Designing a nanobody against a gamma-butyrobetaine hydroxylase-like protein

The target is a gamma-butyrobetaine hydroxylase-like N-terminal domain-containing protein from Ignavibacteria.

Target sequence: MLPITIKVKEGKFLFVEWDDKTTNAIKLKNLRHFCPCASCKSDREQYSKSYIPIFNDDQVTLSDIEVIGHYAVKIIWKDGHAAGIYEFGFLKQLSDKNQK

Starting nanobody (numbered sequentially, not by an antibody scheme): QVQLVESGGGLVQAGGSLRLSCAASGSDLKATEDGWYRQAPGKQRDFLAVIDKDGTTEYADSVKGRFTISRDNAKNTAYLQMNSLKVEDTAVYYCAAYFSGGTIELYWGQGTQVTVSS

Folding the sequences together gives this model.
Amino acid sequence: MLPITIKVKEGKFLFVEWDDKTTNAIKLKNLRHFCPCASCKSDREQYSKSYIPIFNDDQVTLSDIEVIGHYAVKIIWKDGHAAGIYEFGFLKQLSDKNQK
Amino acid sequence: QVQLVESGGGLVQAGGSLRLSCAASGSDLKATEDGWYRQAPGKQRDFLAVIDKDGTTEYADSVKGRFTISRDNAKNTAYLQMNSLKVEDTAVYYCAAYFSGGTIELYWGQGTQVTVSS
Repeated sequence: MLPITIKVKEGKFLFVEWDDKTTNAIKLKNLRHFCPCASCKSDREQYSKSYIPIFNDDQVTLSDIEVIGHYAVKIIWKDGHAAGIYEFGFLKQLSDKNQK
Repeated sequence: QVQLVESGGGLVQAGGSLRLSCAASGSDLKATEDGWYRQAPGKQRDFLAVIDKDGTTEYADSVKGRFTISRDNAKNTAYLQMNSLKVEDTAVYYCAAYFSGGTIELYWGQGTQVTVSS
């Protein structure tokens, strides 16, 4: 499953259109909260399930987004965090969790 | 609007070689990722190879060592060199490319037929 279009909408959402014609909107704060890099994973494992992170604006503003090898995107945040490689399957999973 | 056009397909004997080209037009932006796929009759489209803007490549196991993806940034063109072709390589070959210019967008070519005869 490949994304056809990826763009930021309203400064708040990553909008993804998939090749099966479904579309998803992912809140940027959720995209940051569930960053799959080792540091972010470790941080989440240390907190309770009810933890709700508070991000400053730079932590949830995209600076850039790159496709990696037709299987993932790399997200570069305005605060300089750029360690997250979001596989397309994970990106789809993340939108399903937040849209259902 | 970006258009991708494949060329270089045709009929070739088993053991032979073909070079496919994928030329992009309709944008001043260069592709950030180029990939090749193929679809045999009655089968799903299969990933073959990808090259990123830095020249890093990945290949499907079925073609590794026989196929080589490359890119000419000046021509905005990707290539697939196919060597040691087998009858099972017979398929329609598609290029796909991601472009970035504020929005990430995927474009596909129309496909080019490759037929490998024994």

All structures and binding effects described here are computed, not measured.

Problem: Round 1 gives the binder asparagine in place of Gly35, which grazes target His70, and aspartate in place of Leu106, which packs against target Leu2 and Ile4 and forms a backbone hydrogen bond with Ile4. What happens?

Solution: Predicted affinity falls sharply, and no reliable pose emerges. A charge among hydrophobic side chains is probably costly, though Asn35 may contribute. The starting sequence remains the working design.

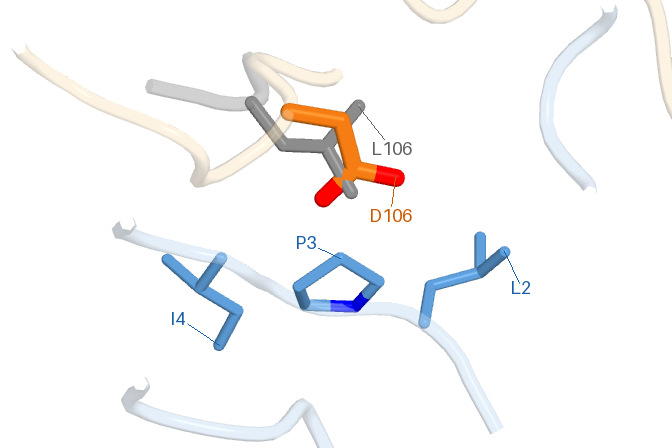
Aspartate in place of Leu106, laid onto the earlier pose near target Leu2, Pro3 and Ile4, with the old side chain gray, the new orange and target residues blue. These views use one predicted model apiece and draw its polar contacts as dashes; the description keeps to bonds found in a majority of the models.

Problem: Round 2 tries histidine in place of Asp34, which brushes target His70, and methionine in place of Ile104, which pairs its backbone with target Ile6 and contacts Ile6, Ile65, Glu66 and Val67. How does it compare?

Solution: It is inferior by the score and is dropped. His34 makes no lasting contact. Met104 keeps the backbone bond but trades target Ile65 and Glu66 for Pro3. Despite new contacts nearby, flexible methionine may fit less snugly.

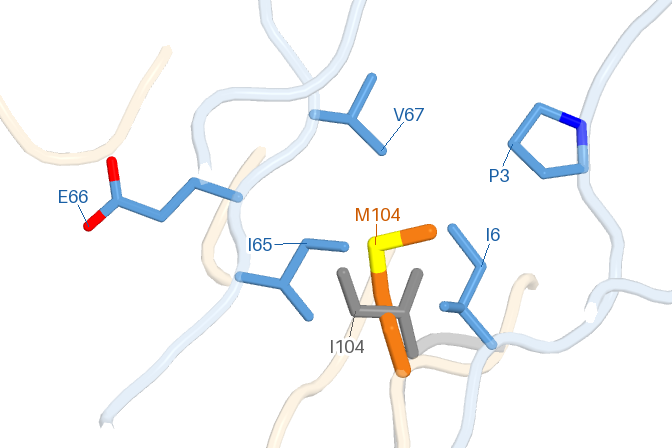
Methionine in place of Ile104, with target Pro3, Ile6, Ile65, Glu66 and Val67.

Problem: Binder Tyr98 hydrogen-bonds to the backbone of target Pro3 and rests against Pro3, Val67 and His70, while binder Thr103 leans on target Lys7. What comes of valine in place of Tyr98 and isoleucine in place of Thr103?

Solution: The variant is far inferior by the score, cannot be placed reliably, and is discarded. Valine lacks tyrosine's reach and hydroxyl, a plausible cause, but Ile103 may also matter.

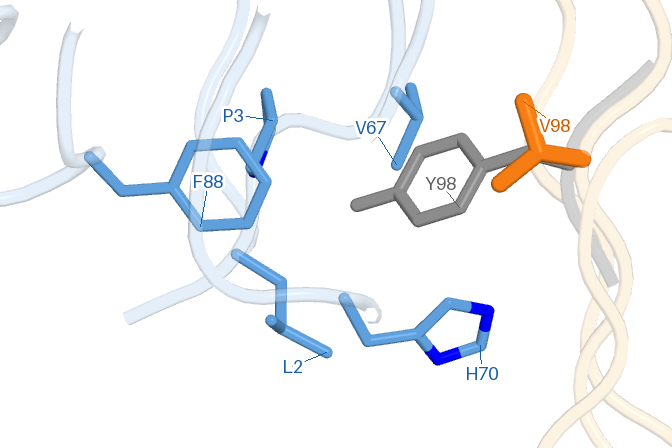
Valine in place of Tyr98, laid onto the earlier pose near target Pro3, Val67 and His70.

Problem: Round 4 puts asparagine in place of Ser100, which just reaches target Ile65, and leucine in place of Ile104, which sits against target Ile6 and residues 65 to 67. Which way does the prediction move?

Solution: Predicted affinity rises, and this becomes the working design. Asn100 hydrogen-bonds to target Asp64 and the Ile65 backbone. Leu104 loses Glu66 but retains the backbone bond and hydrophobic partners. The added bonds may explain the gain, although neither mutation is tested alone.

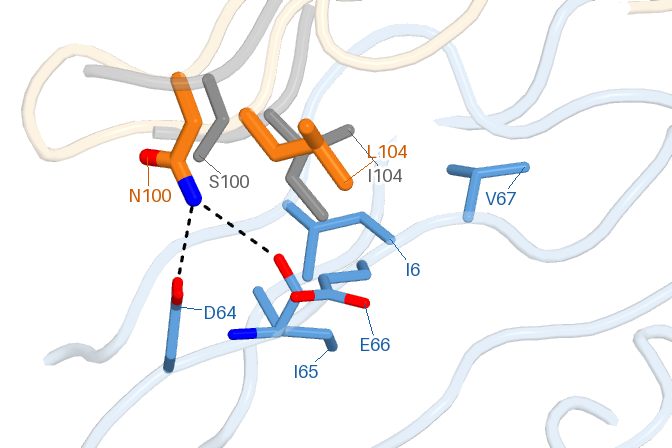
Leucine in place of Ile104 and asparagine in place of Ser100, with target Ile6, Asp64, Ile65 and Val67.

Problem: Binder Val50 touches target Gly69, and binder Thr103 touches target Lys7. What is the effect of glutamine in place of Val50 and tyrosine in place of Thr103?

Solution: Predicted affinity holds about level, so the working design stands. Both new residues keep the old partners, though binder Glu33 loses its bond to target Gly69. These positions seem to have room for larger side chains.

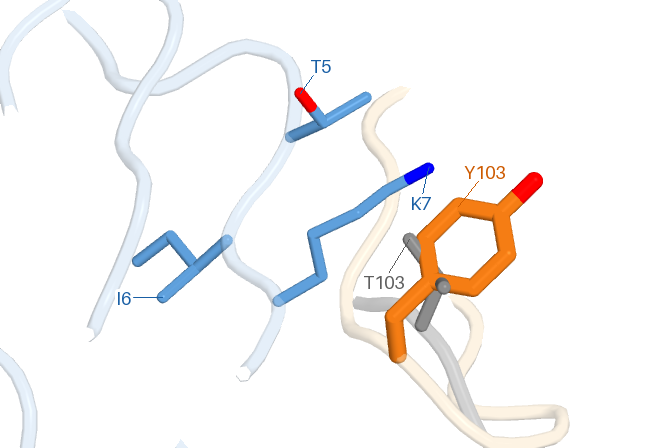
Tyrosine in place of Thr103, with target Thr5, Ile6 and Lys7.

Problem: Round 6 combines phenylalanine in place of Leu104, which contacts target Ile6, Ile65 and Val67, with aspartate in place of Leu106, which contacts target Leu2 and Ile4. How does it fare?

Solution: Predicted affinity falls steeply, with no dependable pose, and the pair is rejected. Asp106 is shared with round 1, strengthening the suspicion that this hydrophobic patch resists charge.

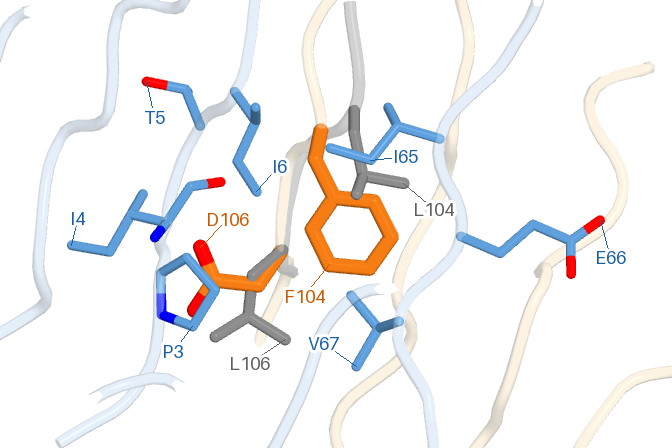
Phenylalanine in place of Leu104 and aspartate in place of Leu106, laid onto the earlier pose near target Ile4, Ile6, Ile65 and Val67.

Problem: Binder Glu33 lies against target Gly69 and bonds to its backbone, while binder Tyr98 spans target Pro3 and Val67. What follows from valine in place of Glu33 and aspartate in place of Tyr98?

Solution: Far inferior by the score, the variant finds no convincing pose and is dropped. Both old side-chain hydrogen bonds are likely forfeited, and a charge would face nonpolar target residues.

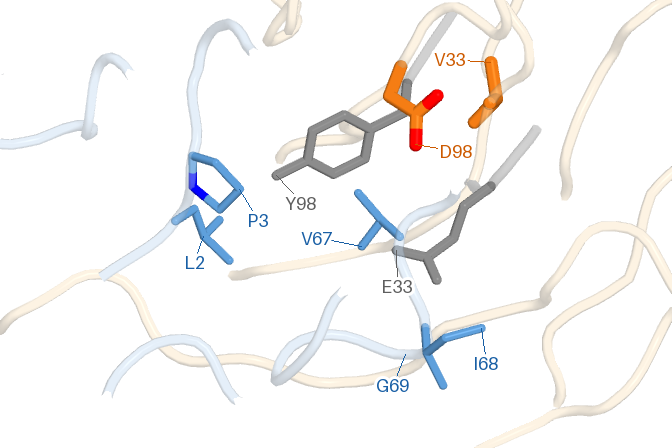
Aspartate in place of Tyr98 and valine in place of Glu33, laid onto the earlier pose near target Pro3, Val67 and Gly69.

Problem: Round 8 uses glutamine in place of Thr32 and serine in place of Asp54. Neither original residue touches the target consistently. What changes?

Solution: The result is superior by the score and becomes the working design. Gln32 hydrogen-bonds to the backbone of target Ile65 and Val67 and packs against Glu66. Its longer amide side chain probably reaches a strand edge that threonine cannot. Ser54 makes no regular contact, so its share is unknown.

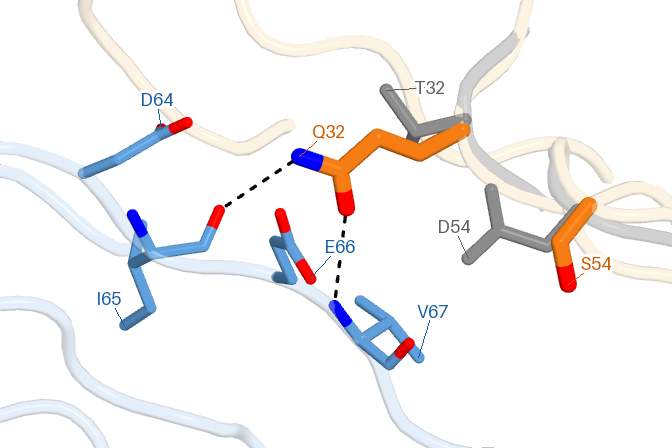
Glutamine in place of Thr32 and serine in place of Asp54, with target Ile65, Glu66 and Val67.

Problem: What about tyrosine in place of Gln32, which bonds to target Ile65 and Val67, together with isoleucine in place of Thr103, beside target Lys7?

Solution: Predicted affinity falls a long way, no pose is trustworthy, and neither mutation is kept. Tyrosine probably cannot reproduce the amide's paired bonds. Ile103 also appeared in round 3, so it remains a suspect.

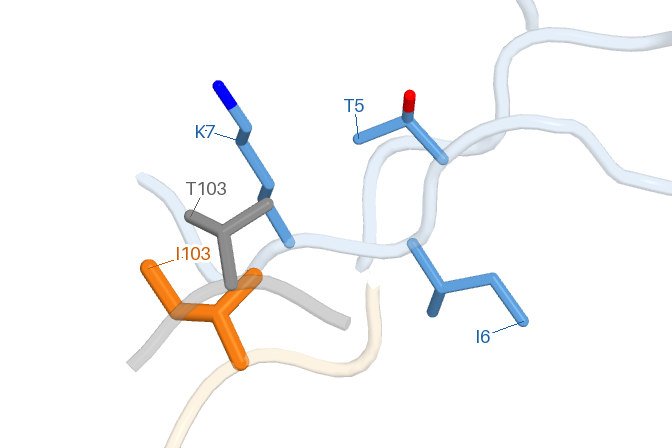
Isoleucine in place of Thr103, with target Thr5, Ile6 and Lys7.

Problem: Round 10 brings threonine in place of Tyr98, which covers target Pro3 and Val67, and asparagine in place of Leu104, which meets target Ile6, Ile65 and Val67. Where does this leave the design?

Solution: It is far inferior by the score, lacks a credible pose, and is set aside. Smaller polar side chains likely leave this hydrophobic surface poorly covered.

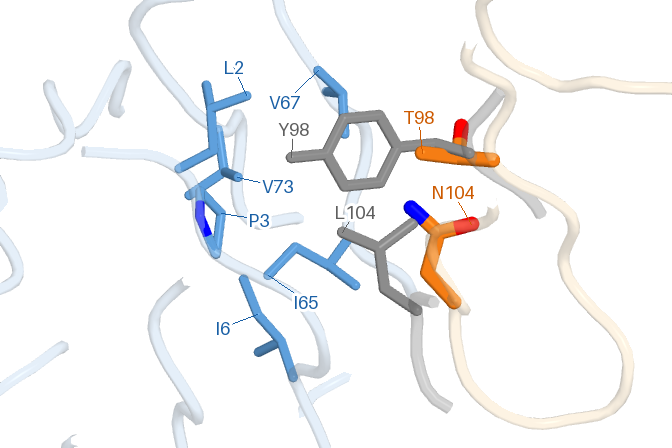
Asparagine in place of Leu104 and threonine in place of Tyr98, laid onto the earlier pose near target Pro3, Ile6, Ile65 and Val67.

Problem: Binder Glu33 bonds to target Gly69, and binder Leu106 sits against target Leu2 and Ile4. How do aspartate in place of Glu33 and phenylalanine in place of Leu106 perform?

Solution: Predicted affinity falls heavily, leaving the working design unchanged. The shorter Asp33 loses contact. Phe106 packs against target Pro3, Ile4 and Val67 but gives up Leu2 and the Ile4 backbone bond, suggesting that its bulk displaces the chain.

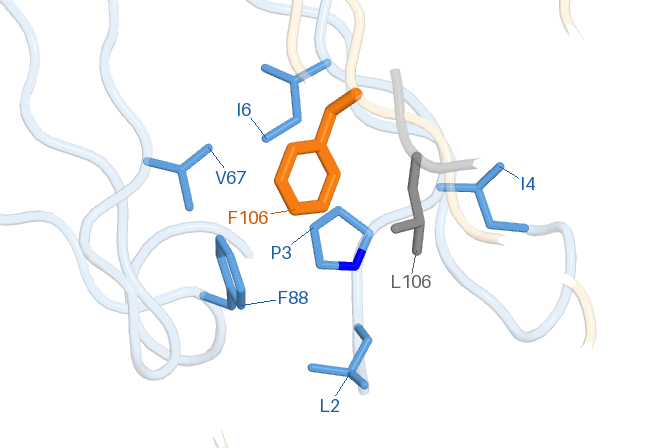
Phenylalanine in place of Leu106, with target Leu2, Pro3, Ile4 and Val67.

Problem: Round 12 tests tyrosine in place of Phe99, which has no regular target partner, and arginine in place of Glu105, which rests on target Thr5. What is the result?

Solution: Predicted affinity rises, and both mutations enter the working design. Tyr99 still has no regular partner, and Arg105 only skims target Ile4 and Thr5. The contacts do not explain the gain.

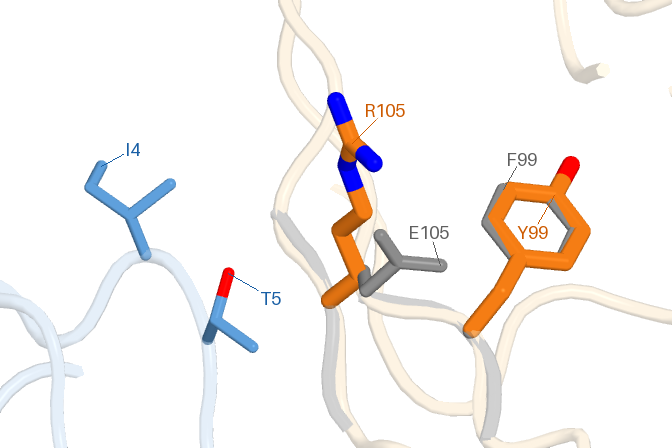
Arginine in place of Glu105 and tyrosine in place of Phe99, with target Ile4 and Thr5.

Problem: Binder Leu104 now contacts target Ile6 and Val67, while binder Arg105 skims target Ile4 and Thr5. What do valine in place of Leu104 and leucine in place of Arg105 do?

Solution: This pair is inferior by the score and is not retained. Val104 keeps its bond and packing with target Ile6 but swaps Val67 for Ile65, and Leu105 settles on Thr5. Valine may underfill the site, or position 105 may prefer a polar residue.

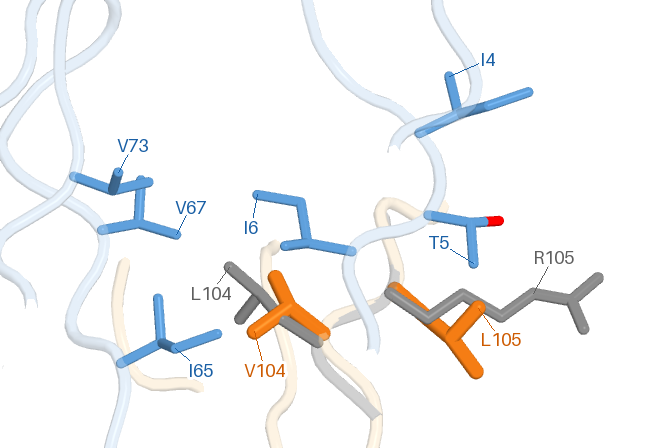
Valine in place of Leu104 and leucine in place of Arg105, with target Thr5, Ile6, Ile65 and Val67.

Problem: Round 14 introduces phenylalanine in place of Glu33, which touches target Val67 and bonds to Gly69, and isoleucine in place of Leu106, which touches target Leu2 and Ile4. How does the prediction respond?

Solution: Predicted affinity falls, so the pair is dropped. Phe33 adds target His70 but loses the hydrogen bond. Ile106 holds target Ile4 but loses Leu2, perhaps because it branches closer to the backbone. Either loss could outweigh the extra packing gained at binder positions 103 and 105.

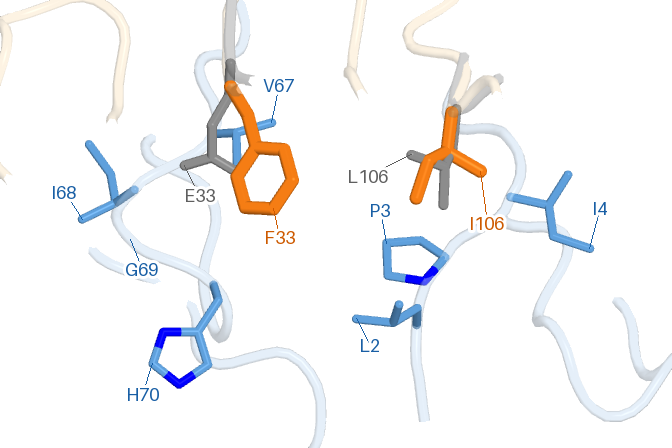
Phenylalanine in place of Glu33 and isoleucine in place of Leu106, with target Leu2, Ile4, Val67, Gly69 and His70.

Problem: Binder Ala31 has no consistent target contact, whereas binder Glu33 engages target Val67 and Gly69. What happens with proline in place of Ala31 and alanine in place of Glu33?

Solution: The two designs are about equal by the score, and the working design stays. Pro31 makes no lasting contact. Ala33 bonds through its backbone to target His70, which also gains binder Tyr37, Val50 and Tyr98 while losing Phe47. This rearrangement may compensate, so glutamate appears not to be essential.

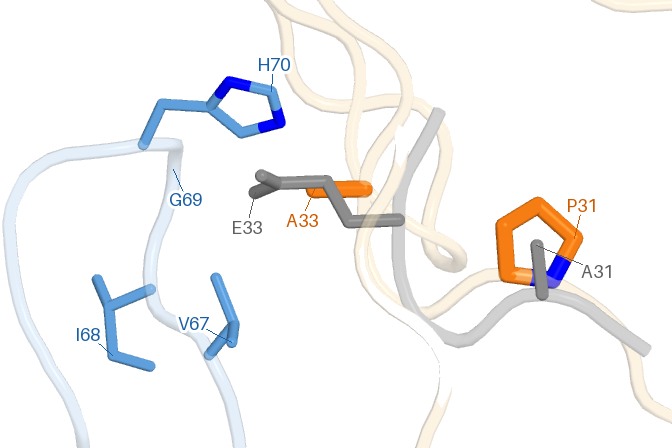
Alanine in place of Glu33 and proline in place of Ala31, with target Val67, Gly69 and His70.

Problem: Round 16 has tyrosine in place of Asn100, which hydrogen-bonds to target Asp64 and Ile65, and glutamine in place of Arg105, which lightly touches target Ile4 and Thr5. How does it compare?

Solution: Superior by the score, it becomes the working design. Tyr100 packs against target Asp64 and Ile65, while Gln105 hydrogen-bonds to target Thr5 and the Ile4 backbone. Ring packing seems able to replace asparagine's bonds, and glutamine may secure the neighboring target strand, but their contributions cannot be separated.

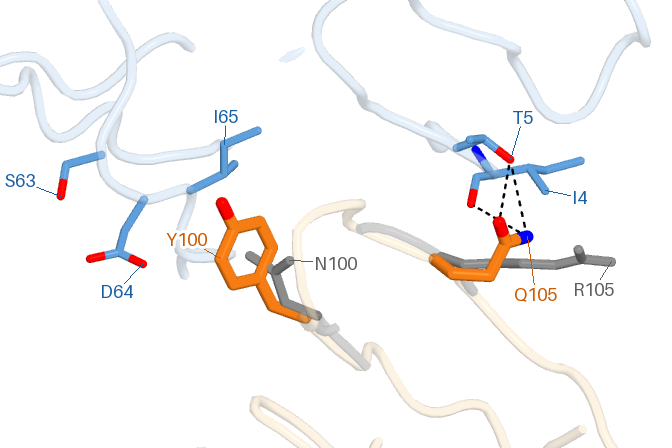
Tyrosine in place of Asn100 and glutamine in place of Arg105, with target Ile4, Thr5, Asp64 and Ile65.

Problem: Binder Glu58 hydrogen-bonds to target His70, and binder Leu104 packs against target Ile6 and Ile65. What results from aspartate in place of Glu58 and phenylalanine in place of Leu104?

Solution: Predicted affinity falls, and neither is adopted. The shorter Asp58 only grazes target His70. Phe104 adds target Val67 and Val73, but binder Tyr98 loses its packing on target Pro3. Crowding or the missing hydrogen bond could be responsible.

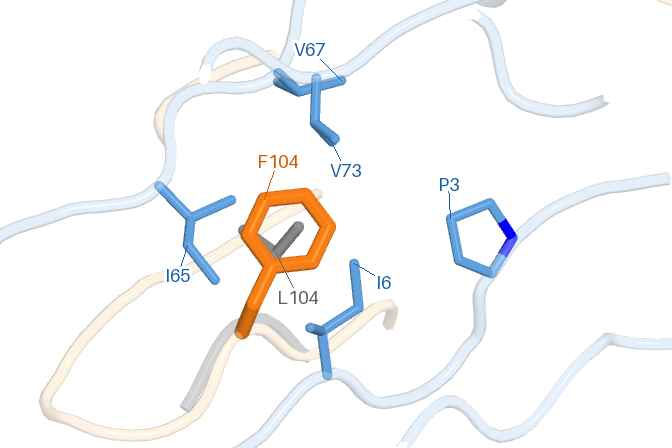
Phenylalanine in place of Leu104, with target Pro3, Ile6, Ile65, Val67 and Val73.

Problem: Round 18 pairs histidine in place of Glu33, beside target Val67 and Gly69, with asparagine in place of Leu104, beside target Ile6 and Ile65. What is the outcome?

Solution: The variant is far inferior by the score, has no reliable pose, and is discarded. As in round 10, a polar Asn104 probably suits its hydrophobic neighbors poorly, though His33 may add to the loss.

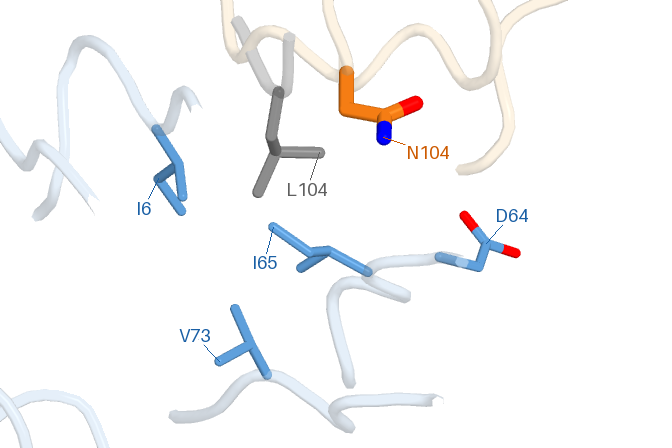
Asparagine in place of Leu104, laid near target Ile6, Asp64, Ile65 and Val73.

The best design comes from round 16. It carries Gln32, Ser54, Tyr99, Tyr100, Leu104 and Gln105, is far superior to the start by the score, and has a confidently predicted interface.

Final sequence: QVQLVESGGGLVQAGGSLRLSCAASGSDLKAQEDGWYRQAPGKQRDFLAVIDKSGTTEYADSVKGRFTISRDNAKNTAYLQMNSLKVEDTAVYYCAAYYYGGTLQLYWGQGTQVTVSS

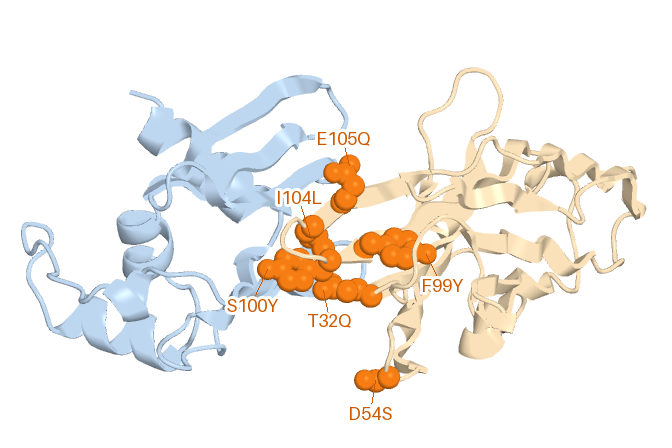
The final complex, with the target pale blue, the binder pale orange and side chains that differ from the start as orange spheres.

The predictions favor a binder whose CDR3 loop pairs its backbone with target Ile4 and Ile6. Leucine suits binder positions 104 and 106, covering target Ile6 and Ile65, and Leu2 and Ile4, respectively. Between them, Gln105 supplies hydrogen bonds. Binder Tyr98 bridges target Pro3 and Val67, and Tyr100 covers target Asp64 and Ile65. Long polar side chains complete the interface: Gln32 reaches the backbone of target Ile65 and Val67, Glu33 that of Gly69, and Glu58 reaches His70.

The predictions argue against small replacements for Tyr98, polar or charged residues at binder positions 104 and 106, and phenylalanine at either. Isoleucine at 103 and tyrosine at 32 are also suspect. Because the mutations come in pairs, these preferences are inferences, firmest where the same pattern recurs.